User: The target is a MobV family relaxase from Bacteroidales, possibly just one domain of it.

Target sequence: MGFVVLHMEKAHGSDSGTTAHIERFIIPKNADPTRTHLNRKLIEYPEGVKDRSAAIQRRLEEAGLTRKIGSNQVRAIRINVSATPEDMERIEREGRLDEWCADNLKYFADTFGKENIVAAHLHLDEKTPHMHVTLVPWKIQCKLPPKTKRFCPLKTFNNAPLKSLDRWGYYYFM

Starting minibinder: MSDDDDEYDRLMQEIMDGFPDFVEGFAKALGVPDDKEIEVEHEYSPDTTAAAIDLETGRVYYYSREERRRRRQ

A model of the two together, with the target as the first chain:
């Protein structure tokens, strides 16, 4: 049993640069262009919405937030989820990759509200499968779990997971 | 009118401030058994944007943007 890796960042404006990479309007150097057709769009956009950036804008409009998104304004959160390469290879080999995606999306939808999860993509054209999720958290009634009660003081275990992430390299690109 | 913009920015900040709780709930949802405590190996900091979750032990490791940037070198 390995690690699950979760990365969460604020996205500004319509986040169009990230959209270009997520939707493969621009193919990054670490992607295999012969495998890009394997990538999956996991959420269908509403009628008339043609990409992730338009989906962000449409959700903001539906919520009654400003009709104009400034490039410096935080408007979404982008989330990247994966696991150790061995675990992702096992899940794919066992035919459980769709189940893994659905379980993650269910958790995000239950936590943040299904209408606020505006885009999700599974990338299979890089070294390790990973899922991009885009959250627009307008009027979220957040269902975060109760706080665990502590930041425990750091223990000396400072070389294992960082070394593991280095060896996998994938998480540095996201 | 920016009142809705200000409220949205506040909600975004609240979600990012809750990142540790979100990560711990995510760990439970994805494989850490209910009878195990989540153990944190690195303290959360305001610039934390990533976490690795060891599903076998329940240990959670937080990484800052600066730590991620150094590793790219």
């Amino acid at each position: 049993m390995g690690f699950v890796v979760l990365h969460m960042e604020k996205a500004h404006g319509s986040d169009s640069g990230t959209t270009a990479h997520i939707e493969r309007f621009i193919i990054p150097k670490n992607a295999d262009p012969t495998r890009t057709h394997l990538n999956r769009k996991l959420i269908e956009y509403p009628e008339g919405v043609k990409d992730r950036s338009a989906a962000i804008q449409r959700r903001l409009e539906e919520a009654g937030l400003t009709r104009k998104i400034g490039s410096n304004q935080v408007r979404a959160i982008r989330i990247n989820v994966s696991a150790t390469p061995e675990d992702m290879e096992r899940i794919e080999r066992e035919g459980r990759l769709d189940e893994w995606c659905a379980d993650n999306l269910k958790y995000f939808a239950d936590t943040f509200g299904k209408e606020n999860i505006v885009a999700a993509h599974l990338h299979l054209d890089e070294k390790t499968p990973h899922m991009h999720v885009t959250l627009v958290p307008w009027k979220i009634q957040c269902k975060l779990p109760p706080k665990t009660k502590r930041f425990c003081p750091l223990k000396t275990f400072n070389n294992a997971p960082l070394k593991s992430l280095d060896r996998w390299g994938y998480y540095y690109f996201m | 009118m920016s009142d809705d913009d200000d409220e949205y920015d506040r909600l975004m900040q609240e979600i990012m401030d809750g990142f540790p709780d979100f990560v711990e709930g995510f760990a439970k949802a994805l494989g850490v058994p209910d009878d195990k405590e989540i153990e944190v190996e690195h303290e959360y900091s305001p610039d934390t944007t990533a976490a690795a979750i060891d599903l076998e032990t329940g240990r959670v490791y937080y990484y800052s943007r600066e730590e991620r940037r150094r590793r790219r070198q």

None of these binders has been made or tested, so all structures and binding effects are predictions.

What do the binder replacements D5R and T48E do?

Reply: D5 hydrogen-bonds to target Q73 and forms a salt bridge with R75, while T48 has no lasting contact. Predicted binding is stronger, so this becomes the working design. R5 gives up the salt bridge but keeps the bond and lies against Q73, perhaps helped by its length. E48 makes no lasting contact, and neither replacement can be credited alone.

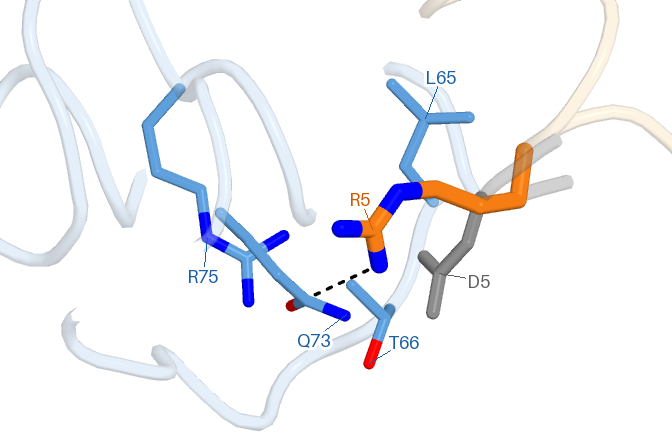
D5R near target Q73 and R75, with the old side chain gray, the new one orange and target residues blue. These views use one predicted model apiece and draw its polar contacts as dashes; the text follows the consensus of the predictions, so the two can differ.

User: How about P20I with F26L?

Reply: P20 rests against target R150, and F26 fills a largely hydrophobic pocket formed by V4, L6, V81, N104, Y107 and F108. The variant is predicted to bind far more weakly. The binder moves, I20 loses contact, and L26 reaches only L6 and Y107. Leucine probably underfills the pocket, though losing the proline may also matter.

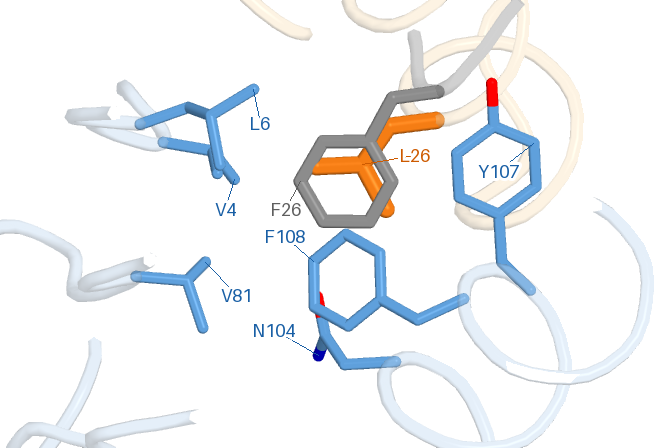
F26L among target V4, L6, V81, N104, Y107 and F108.

User: And E43M with L55T?

Reply: E43 has no stable contact. L55 touches target M1, G2 and V4 and pairs with the G2 backbone. Predicted binding weakens. T55 keeps that pairing and adds a hydrogen bond to G2, but loses leucine's nonpolar contacts as the binder shifts. M43 finds no partner, and either replacement could be responsible.

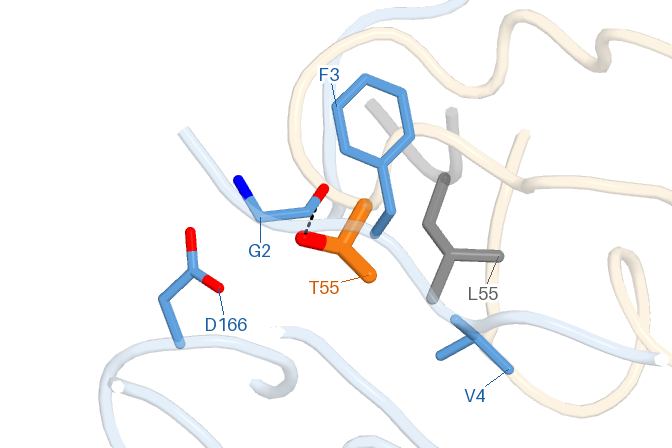
L55T near target G2, F3 and V4, with the old binder overlaid on the new pose.

User: What happens with H42A and L55S?

Reply: H42 has no regular partner, while L55 lies against the target's N-terminus. Weaker binding is predicted. A42 touches nothing consistently, and S55 retains only the backbone pairing with target G2. Serine may be too small to replace leucine's packing.

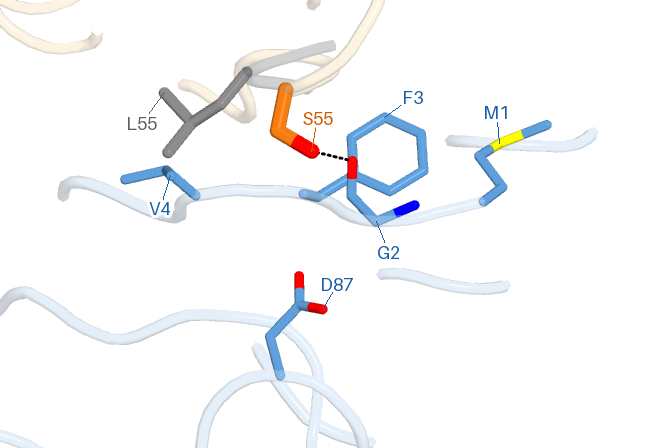
L55S near target M1, G2, F3 and V4.

User: What about E7M, A51V and E67S?

Reply: Of these, only A51 holds a steady contact, a backbone pairing with target L6. Modelled binding is weaker. V51 adds side-chain contact with L6, while M7 and S67 stay free. The binder resettles, separating its I15 from target F112 and its F26 from F108, so valine may be crowding the hydrophobic core.

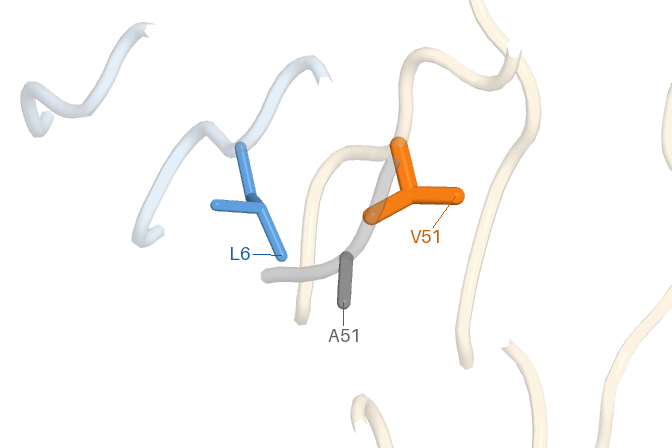
A51V beside target L6.

User: Suppose the replacements are F22S, F26V and R72L.

Reply: F22 nestles among target L6, M8, Y107, F108, T111, F112 and L144, near F26 in its pocket. R72 hydrogen-bonds to the target F173 backbone and touches M174. Predicted binding is far weaker, and no reliable bound arrangement emerges. New contacts cannot be assigned, but removing both aromatic rings from the core is the likeliest cause.

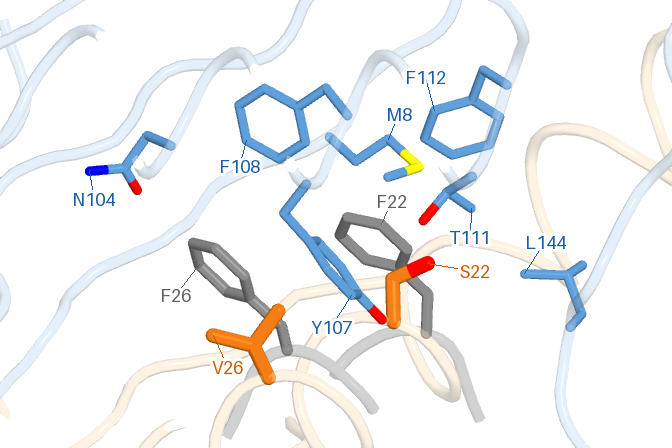
F22S and F26V near target M8, Y107, F108 and F112, with the variant overlaid on the earlier design's pose.

User: How do E7W and R72Y fare?

Reply: E7 has no fixed partner, and R72 holds the target's C-terminus. Predicted binding hardly changes, so the working design stays. In a shifted arrangement, W7 meets target L65 and W138, while Y72 loses contact. The gain and loss may cancel, or both may be minor.

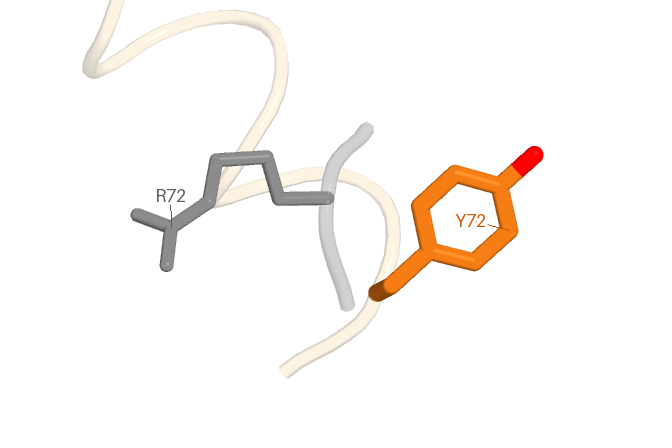
R72Y, with the old binder overlaid on the new pose and no target residue near enough to draw.

User: And E14K with P20L?

Reply: E14 only grazes target L144, while P20 rests against R150. Predicted binding comes out far weaker. K14 reaches C142, L20 loses contact, and the binder's Y8 slips off target L60 and L65. Both variants lacking P20 fare badly, hinting that proline helps shape the binder's first helix, although neither isolates it.

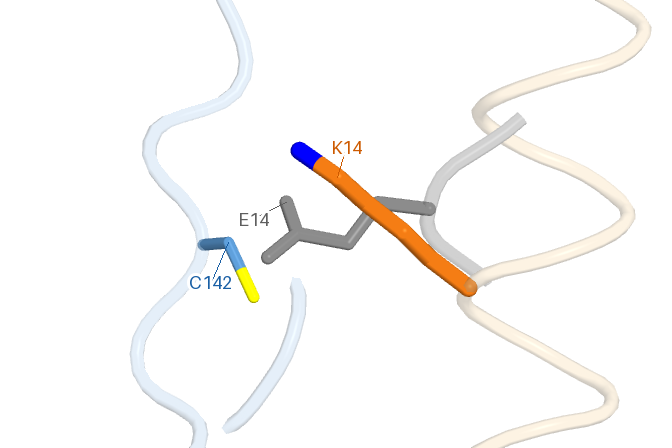
E14K near target C142, with the old binder overlaid on the new pose.

User: What do E43N and L55V do?

Reply: E43 has no stable contact, and L55 covers target M1, G2 and V4. The prediction is for about the same binding, and neither replacement is kept. The binder shifts, N43 stays free, and V55 preserves the G2 backbone pairing while meeting target Y170. That new contact may offset the lost ones.

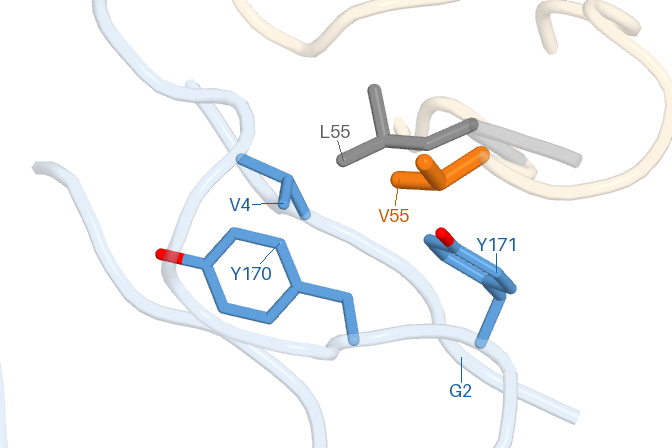
L55V near target G2, V4 and Y170, with the old binder overlaid on the new pose.

User: How about G25V and R71Y?

Reply: G25 just brushes target Y107, and R71 lies against D166. Predicted binding is weaker. V25 presses on Y107 and Y71 stays by D166, but the binder's F22 loses target L6 and F108. Added bulk at 25 may lever the helix away, though removing a positive charge near D166 could contribute.

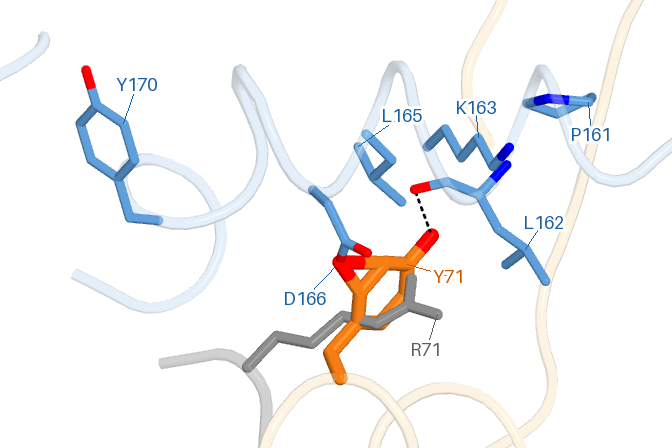
R71Y near target L162, L165 and D166.

User: What about F26W, A50P and L55S?

Reply: F26 occupies its pocket, A50 touches target H7, and L55 covers the target's N-terminus. Binding is predicted to be far weaker. W26 adds contact with target V5 and a hydrogen bond to N104, and P50 still touches H7, but S55 loses the G2 pairing. Proline may distort the binder strand that pairs with the target, or tryptophan may be too large.

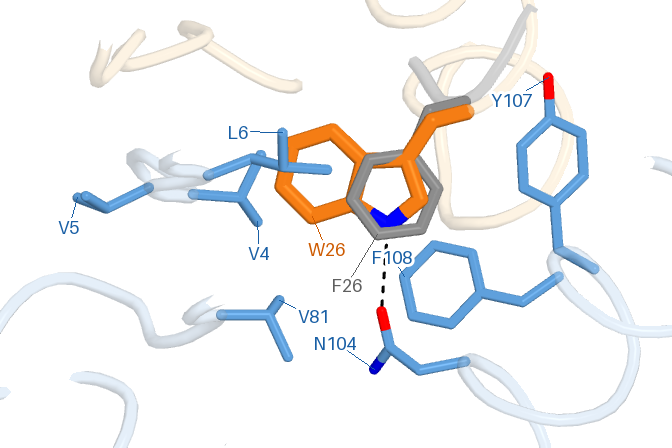
F26W among target V4, V5, L6, N104, Y107 and F108.

User: And Y8E with I53L?

Reply: Y8 contacts target L60, L65, R75, P137 and W138 and hydrogen-bonds to the R75 backbone. I53 pairs with the V4 backbone. Predicted binding stays about level, and the working design stands. L53 keeps the pairing, while E8 trades tyrosine's contacts for target V74 and a bond to its backbone. The repositioned binder gains a salt bridge from its D9 to target K10, which may compensate.

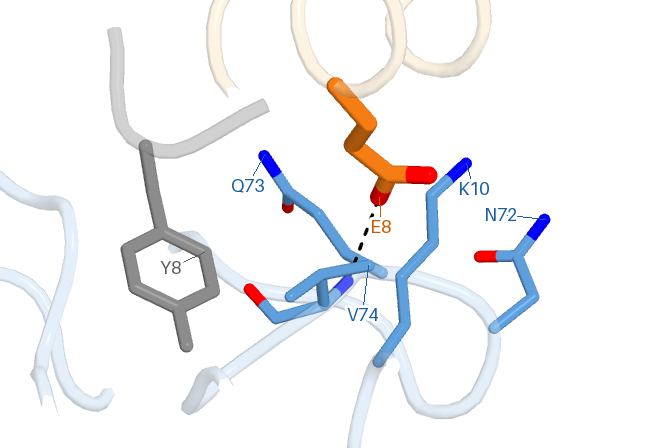
Y8E near target K10, Q73 and V74, with the old binder overlaid on the new pose.

User: What happens with D21E and L55T?

Reply: D21 skims the target loop around P145 to R150, and L55 lies against M1, G2 and V4. There is no clear change in predicted binding, so neither is kept. The longer E21 settles against target P145 and K147, while T55 again swaps packing for a hydrogen bond to G2. The two effects may balance.

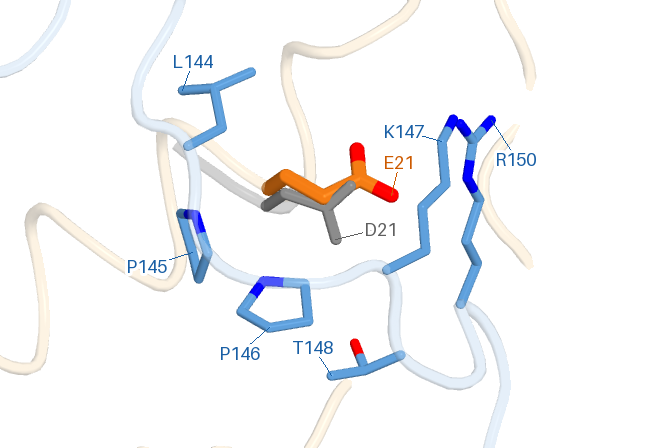
D21E beside target P145, P146, K147 and R150.

User: And D21E with A50S?

Reply: D21 only skims that loop, and A50 touches target H7. Stronger binding is predicted, making this the working design. E21 again reaches P145 and K147, and the S50 hydroxyl hydrogen-bonds to H7. A small polar group seems to suit the histidine, though glutamate's extra reach may share the credit.

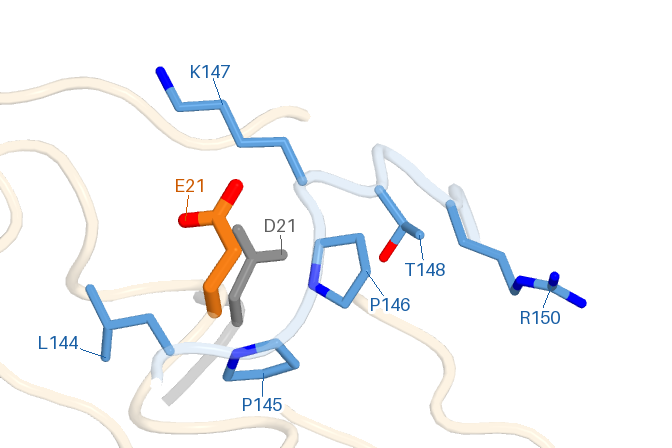
D21E next to the target loop from L144 to R150.

User: How do G25L and Y63A fare?

Reply: G25 brushes target Y107, and Y63 rests against Y172. Predicted binding weakens. L25 meets target D103 and N104, A63 scarcely reaches L165, and the binder shifts. As with valine, bulk at 25 may displace the helix, but the lost tyrosine ring could matter too.

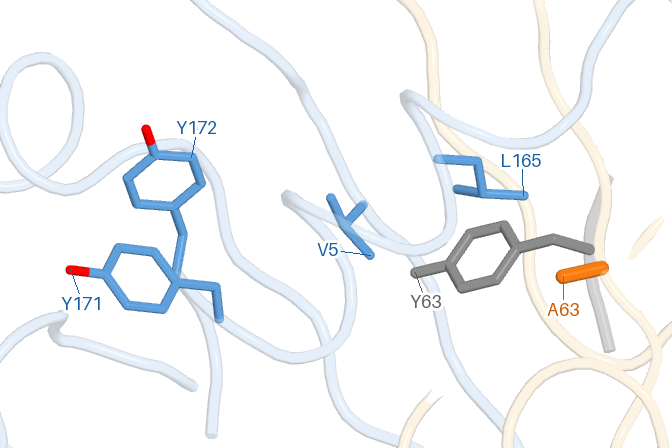
Y63A near target V5, L165, Y171 and Y172.

User: What do F26Y, V40I and T49I do?

Reply: F26 sits in its pocket, V40 has no lasting contact, and T49 hydrogen-bonds with target H7 and the M8 backbone. The variant has stronger predicted binding and becomes the working design. Y26 stays against V4, L6 and Y107 and hydrogen-bonds to N104, though it loses V81 and F108. I49 keeps the bonds and adds contact with target F151, while I40 grazes the nearby loop. The new hydrogen bond and nonpolar contact plausibly both help.

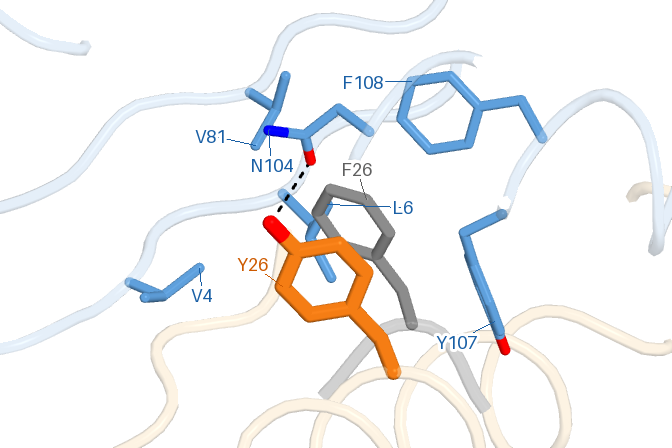
F26Y among target V4, L6, N104, Y107 and F108.

User: Which design is best overall?

Reply: That one, carrying D5R, D21E, F26Y, V40I, T48E, T49I and A50S. Its predicted binding is far stronger than the starting design's, and its interface is modelled with confidence.

Final sequence: MSDDRDEYDRLMQEIMDGFPEFVEGYAKALGVPDDKEIEIEHEYSPDEISAAIDLETGRVYYYSREERRRRRQ

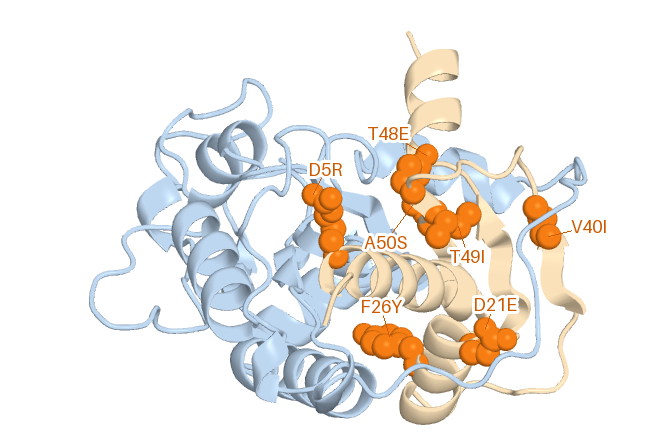
The final complex, with the target pale blue, the binder pale orange and side chains that differ from the start as orange spheres.

User: What does this target want from a binder?

Reply: The predictions favor a hydrophobic helix face beside a strand that pairs with the target's N-terminal backbone. On the helix, binder M12, I15, M16 and F19 cover a surface including target M8, I77 and P137, while aromatic rings at 22 and 26 lie against L6 and Y107. Tyrosine at 26 also satisfies target N104.

Along the strand, binder 49, 51, 53 and 55 pair with target M8, L6, V4 and G2. The favored side chains are isoleucine at 49 for target F151, serine at 50 for H7, alanine at 51, and leucine at 55, where valine appears tolerable. At the edges, the best design has arginine at 5 and glutamate at 21, with binder R68 and R72 facing target D166. Positions 8 and 72 seem adaptable.

The predictions argue against shrinking the rings at 22 and 26, replacing P20, enlarging G25, or putting proline at 50 or serine at 55. Since every variant combines replacements, each of these preferences remains an inference.